Shaping a minibinder for ribosomal protein uS8

A phenylalanine sits on a helix near the start of uS8, a protein of the small ribosomal subunit, here from the Parcubacteria group. One turn away lies a methionine, with asparagines and lysines nearby. A 65-residue minibinder was modelled against this surface.

The target sequence: MDPIANFLNKLKMASFTCKESFVFPASRLTLSIAEALVKYGYVKAAGKKGKKGRYIEVTLLYKNKEPKVNNVKRVSLLSKRIYRGAKDMRPVRDGFGTAIISTPKGILSDMEARTQKVGGEVLFEIW

The starting binder: SEEERAIRILMGFINEYARNNGLPLLTYEEVRAPYLRAKEEHKDEGLSPKDIMSAAYDAYVDANQ

Structure prediction before any mutation:
Amino acid sequence: MDPIANFLNKLKMASFTCKESFVFPASRLTLSIAEALVKYGYVKAAGKKGKKGRYIEVTLLYKNKEPKVNNVKRVSLLSKRIYRGAKDMRPVRDGFGTAIISTPKGILSDMEARTQKVGGEVLFEIW
Amino acid sequence: SEEERAIRILMGFINEYARNNGLPLLTYEEVRAPYLRAKEEHKDEGLSPKDIMSAAYDAYVDANQ
């Protein structure tokens, strides 16, 4: 089971069908990813929802009736994890997309990981 | 048709979920069944094919958790 991939698939479906928001089972990891997506401008908001915070709710971001999120690519798999050093970060789609990296300093974009001089596991690319 | 396109897109989403969770990949006809169930279940709501597809995807995920 790959909860990151499942979260990303839900995000893609919600974006494709132009939903205002979606909910997903809460975990420390999925909440951290969702919060990073808010920080980097891919979703409008994210927070805990439901009984005892068992879910996260992610509010999608739209510009001119088009979703901010066009697509997502799962990079690191449970069977094969992909790591990049800070110096090995490369632009996603010539700078129009973002890689989301799990680092010792938290969940960061490729640009911020390079700026903070940390590498990590490349979780997914988003654009 | 718009409905056939929705079923093909749903197939893409379902099979990505199946790959990620170690479940069998579905054929078009196997995906068509949950689509039609969602369509019938929501028949009085006036849903577009996109919204039916979304409901079918959620139902598939719930059934395979």

The binder's first helix ran along the target from A5 to F16, while its third met the stretch from N9 to K19. Each round altered the baseline, meaning the best design so far. All structures and effects described here came from computation, and none was measured in a lab.

Round 1 tried M11R/E29D/E41A, at binder positions with no lasting contact with the target. The ranking was essentially unchanged. The new side chains found no partners either, and the starting design remained the baseline.

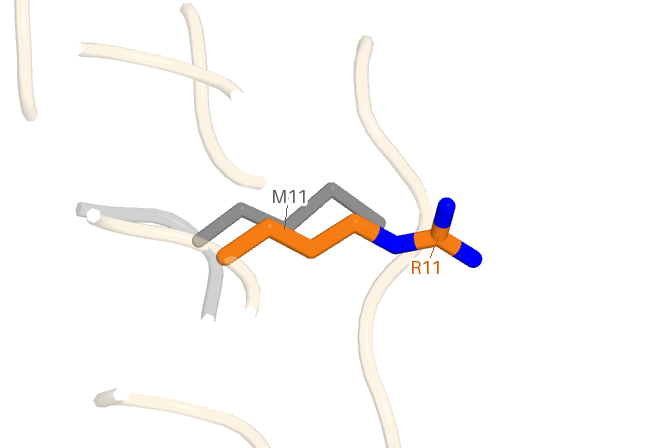
M11R, with no target residue near enough to draw; close-ups show old side chains in gray, new ones in orange and target residues in blue. Each close-up shows one of several predicted models, with close polar atoms joined by dashes; only those that persist from model to model count as bonds in the text.

Round 2, F13E, replaced a first-helix ring that lay against target K12 and M13, at a position with a backbone hydrogen bond to target N9. Predicted affinity was far lower. No reliable bound arrangement emerged, probably because a charged carboxylate suits that greasy patch poorly.

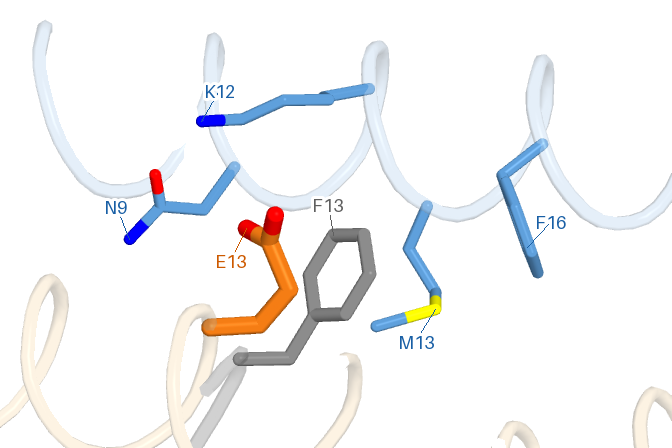
F13E beside target N9, K12, M13 and F16.

In round 3, E16Q changed a first-helix glutamate that touched target N9 and formed a salt bridge with target K12. It came out far ahead in the prediction and became the baseline. Glutamine kept the N9 contact without the bridge, and binder N20 gained a backbone-to-backbone hydrogen bond with target D2. A neutral amide may be cheaper to bury, or may let the helix settle better.

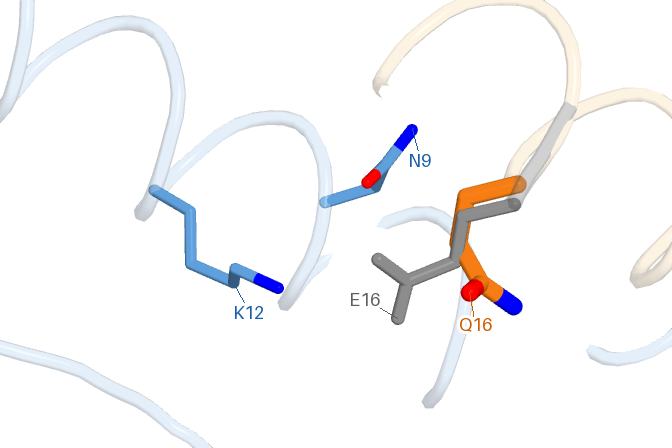
E16Q with target N9 and K12.

Round 4 paired D44E/P49L, in the second and third helices, where neither residue steadily touched the target. The pair ranked higher and was kept. Both stayed off the interface, but binder F13 now reached target F16, and binder K50 bonded to that residue's backbone and touched target T17. Binder M53 lost target M13. Removing proline may have adjusted the third helix, though neither change was tested alone.

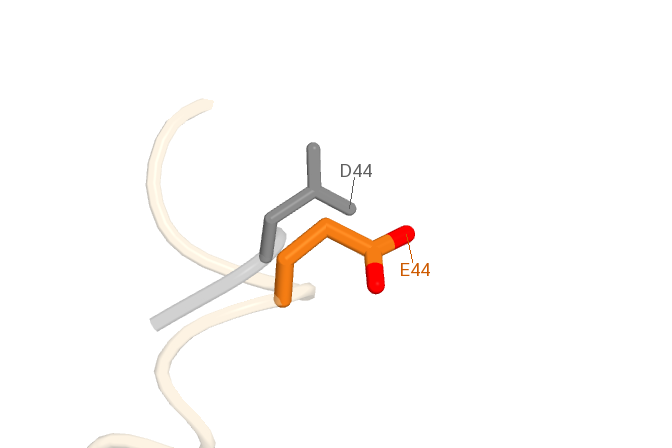
D44E, with no target residue in drawing range.

Round 5, I9V/N21D, altered an isoleucine resting on target F16 and an asparagine hydrogen-bonded to target N6. The design ranked far lower. Both contacts survived and D21 touched target M1, but binder N20 lost its bonds to the backbone of target D2 and A5. A new negative charge near D2 could be responsible, as could the smaller valine.

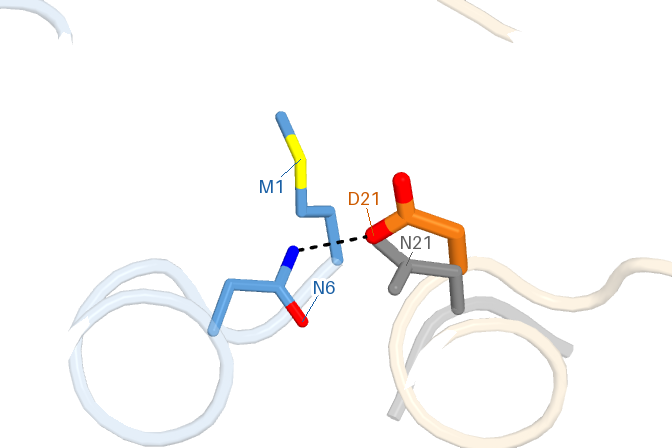
N21D with target M1 and N6.

Round 6 brought T27S/P34H/Y35W to a loop and the second helix, all outside the interface. Predicted affinity was higher, and all three joined the baseline. None made a steady contact, although binder M53 regained target M13. The contacts offer little explanation for the gain.

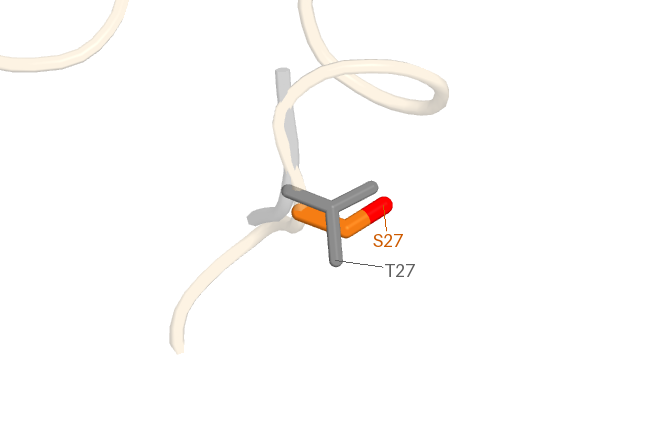
T27S, with no target residue close enough to show.

Round 7, F13G/S54D, removed the ring lying on target K12 and M13 and replaced a third-helix serine touching target T17. It came out far behind in the prediction, without a dependable docked position. Glycine offers no side chain and tends to weaken helices, though the aspartate may also have hurt.

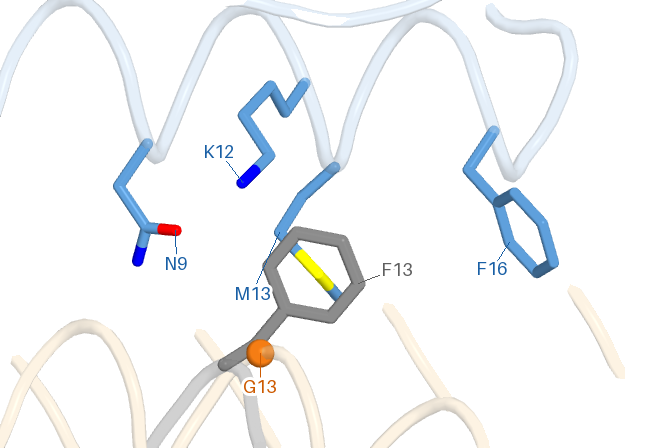
F13G near target N9, K12, M13 and F16.

Round 8 combined Q16K/N20V/S54W. Binder Q16 had touched target N9, N20 had hydrogen-bonded to target D2, A5 and N6, and S54 had met target T17. The combination ranked lower. Lysine still touched N9, and tryptophan spread across target K10, M13, A14, T17, K19 and F22, but valine merely rested on D2 and A5. The added surface apparently did not offset the costs, which may have included crowding and lost hydrogen bonds.

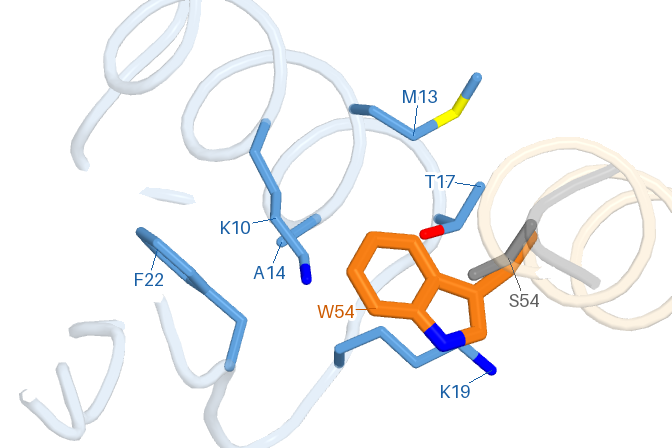
S54W among target K10, M13, A14, T17, K19 and F22.

Round 9 tested F13Q, again at the ring over target K12 and M13. Predicted affinity was much lower, and the binder could not be placed with confidence. Since glutamine is neutral, charge alone probably did not explain round 2.

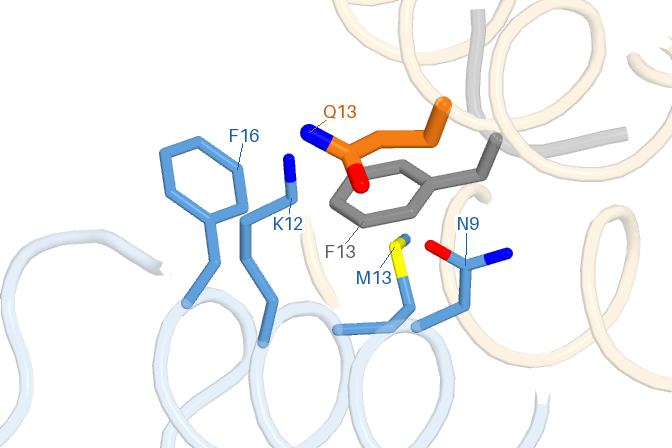
F13Q facing target N9, K12, M13 and F16.

Round 10, Q16E, restored glutamate where glutamine lay against target N9. The reversal came out behind in the prediction. The salt bridge with target K12 returned, while binder N20 lost hydrogen bonds to target A5 and N6. As in round 3, glutamate here seemed to compromise bonding one turn along the helix.

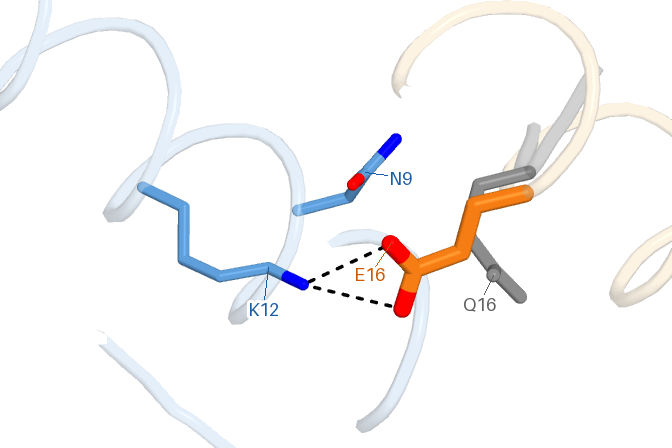
Q16E with target N9 and K12.

In round 11, L10V/D51A changed a leucine grazing target M13 and an aspartate paired with target K19. This ranked lower. Valine still grazed M13, but the salt bridge vanished and binder M53 slipped off M13. Either loss could have mattered.

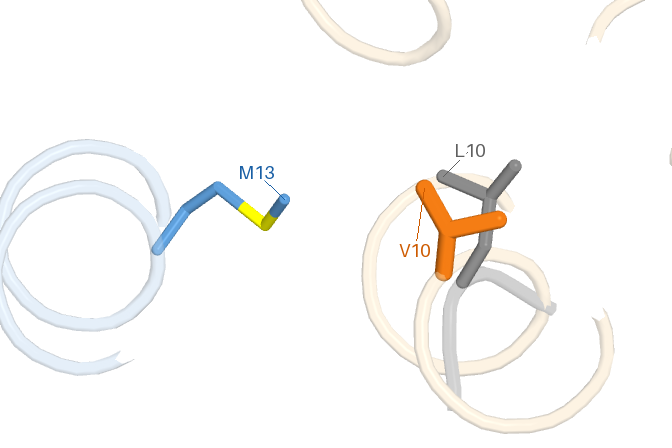
L10V beside target M13.

Round 12, F13R, put arginine in place of the ring covering target K12 and M13. It ranked far lower, and no convincing complex formed. A positive charge is likely unwelcome on a nonpolar patch flanked by lysines.

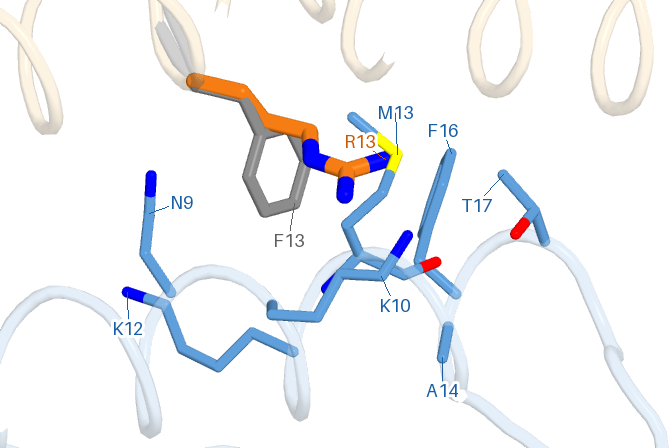
F13R laid onto the earlier design's pose, with target N9, K10, K12, M13, A14, F16 and T17.

Round 13 made N21Q/S54G. The asparagine had bonded to target N6 and the backbone of target M1, and the serine had touched target T17. Predicted affinity was far lower. Glutamine held only N6, glycine just brushed the target, and binder N20 lost its bonds to target D2 and A5. The longer amide may have displaced its neighbor, or glycine may have loosened the third helix.

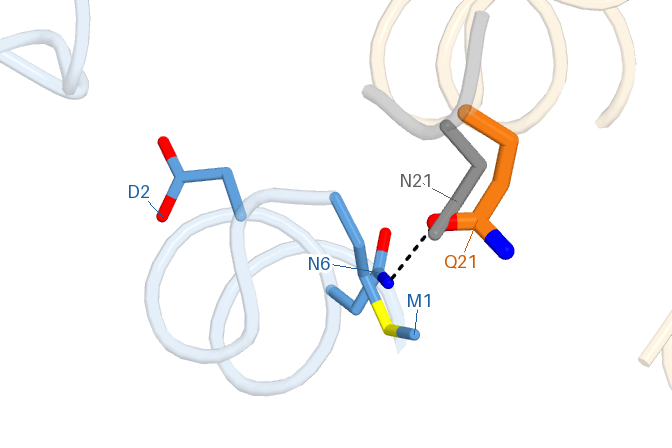
N21Q with target M1, D2 and N6.

Round 14, L10V/N20A/K50I, involved the leucine skimming target M13, the asparagine bonded to target D2, A5 and N6, and the lysine holding target F16 and T17. The trio came out far behind in the prediction. Alanine kept only the backbone bond to D2, isoleucine kept only T17, and binder M53 lost M13. A new hydrogen bond from binder Q16 to target K12 apparently could not compensate.

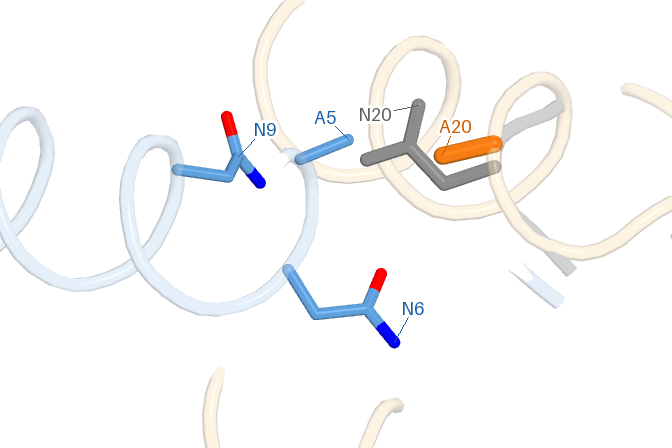
N20A near target A5, N6 and N9.

Round 15 tried N21V alone, replacing the amide bonded to target M1 and N6. The variant ranked lower. Valine leaned on M1 but made neither hydrogen bond, suggesting that nonpolar contact is a poor substitute here.

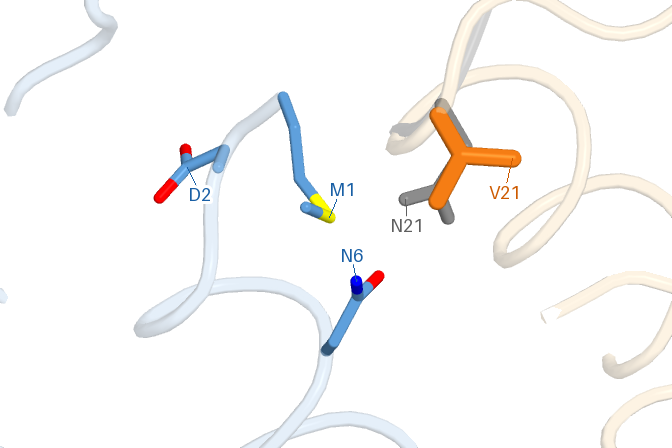
N21V beside target M1, D2 and N6.

Round 16, I9L/N20Y/D58W, changed the isoleucine on target F16, the asparagine bridging target D2, A5 and N6, and an aspartate paired with target K10. Predicted affinity was much lower, and the binder's placement became uncertain. Bulky rings at two polar positions were plausibly disruptive, but no single change can be blamed.

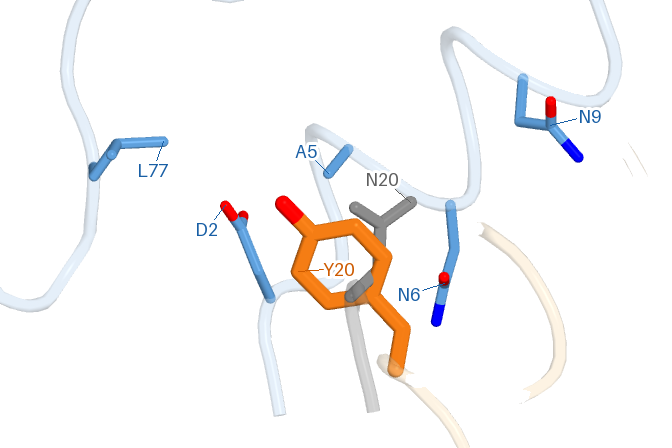
N20Y among target D2, A5, N6, N9 and L77.

Round 17, Y17E/Y57G, replaced two tyrosines, the first resting on target N6 and the second bonded to target N9 while covering target M13. The design ranked far lower. Glutamate bonded to N9, but glycine scarcely reached M13. Binder M53 traded M13 for target T17, and binder D51 lost its salt bridge. Uncovering the methionine probably contributed.

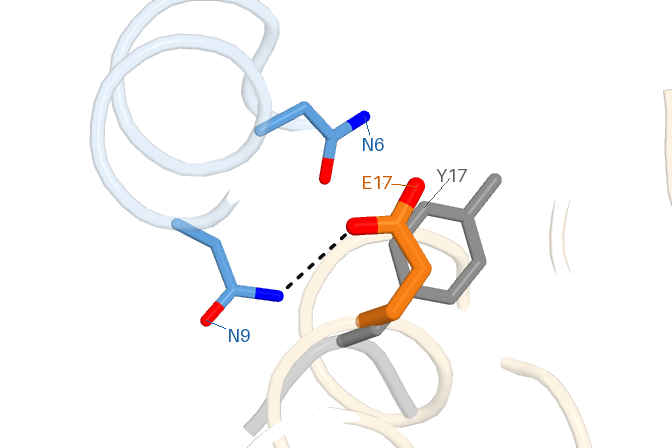
Y17E with target N6 and N9.

Round 18 tested F13L/Y17F, at the ring on target K12 and M13 and the tyrosine on target N6. It came out far behind in the prediction, with no trustworthy bound structure. Leucine may lack the necessary shape, or the tyrosine hydroxyl may matter.

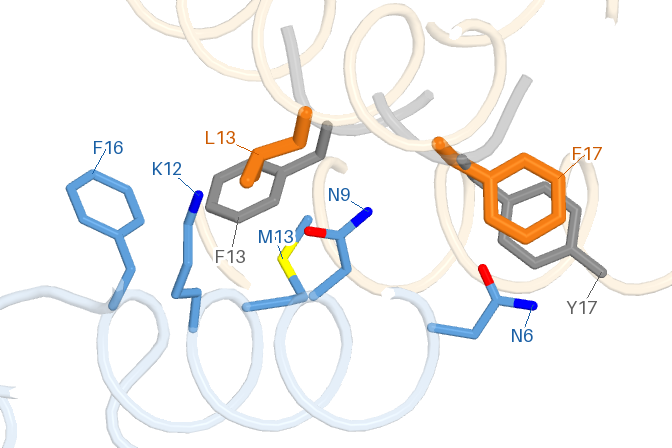
F13L/Y17F with target N6, N9, K12, M13 and F16.

The best design was therefore the baseline from round 6, carrying E16Q/T27S/P34H/Y35W/D44E/P49L. It ranked far higher than the start, with a confidently predicted interface.

Its sequence: SEEERAIRILMGFINQYARNNGLPLLSYEEVRAHWLRAKEEHKEEGLSLKDIMSAAYDAYVDANQ

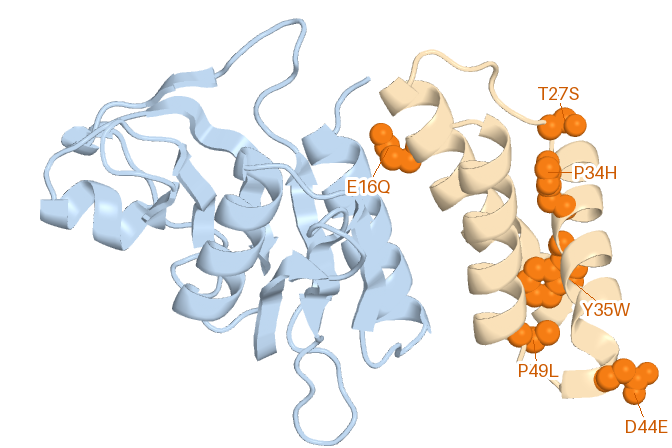
The final complex, with the target pale blue, the binder pale orange and side chains that differ from the start as orange spheres.

Against this target, the predictions favored phenylalanine at binder position 13, with binder I9, K50, M53 and Y57 completing the cover over target M13 and F16. Near the target's N-terminus they favored hydrogen-bonding asparagines at binder positions 20 and 21, supported by neutral glutamine at 16. Binder Y17, S54 and the aspartates at 51 and 58, which faced target K19 and K10, also looked worth keeping, though they were only changed in combinations. Changes outside the interface sometimes helped, for unclear reasons. The predictions argued against polar or charged replacements for binder F13, against glutamate at 16 despite its salt bridge, and against disturbing the asparagine pair.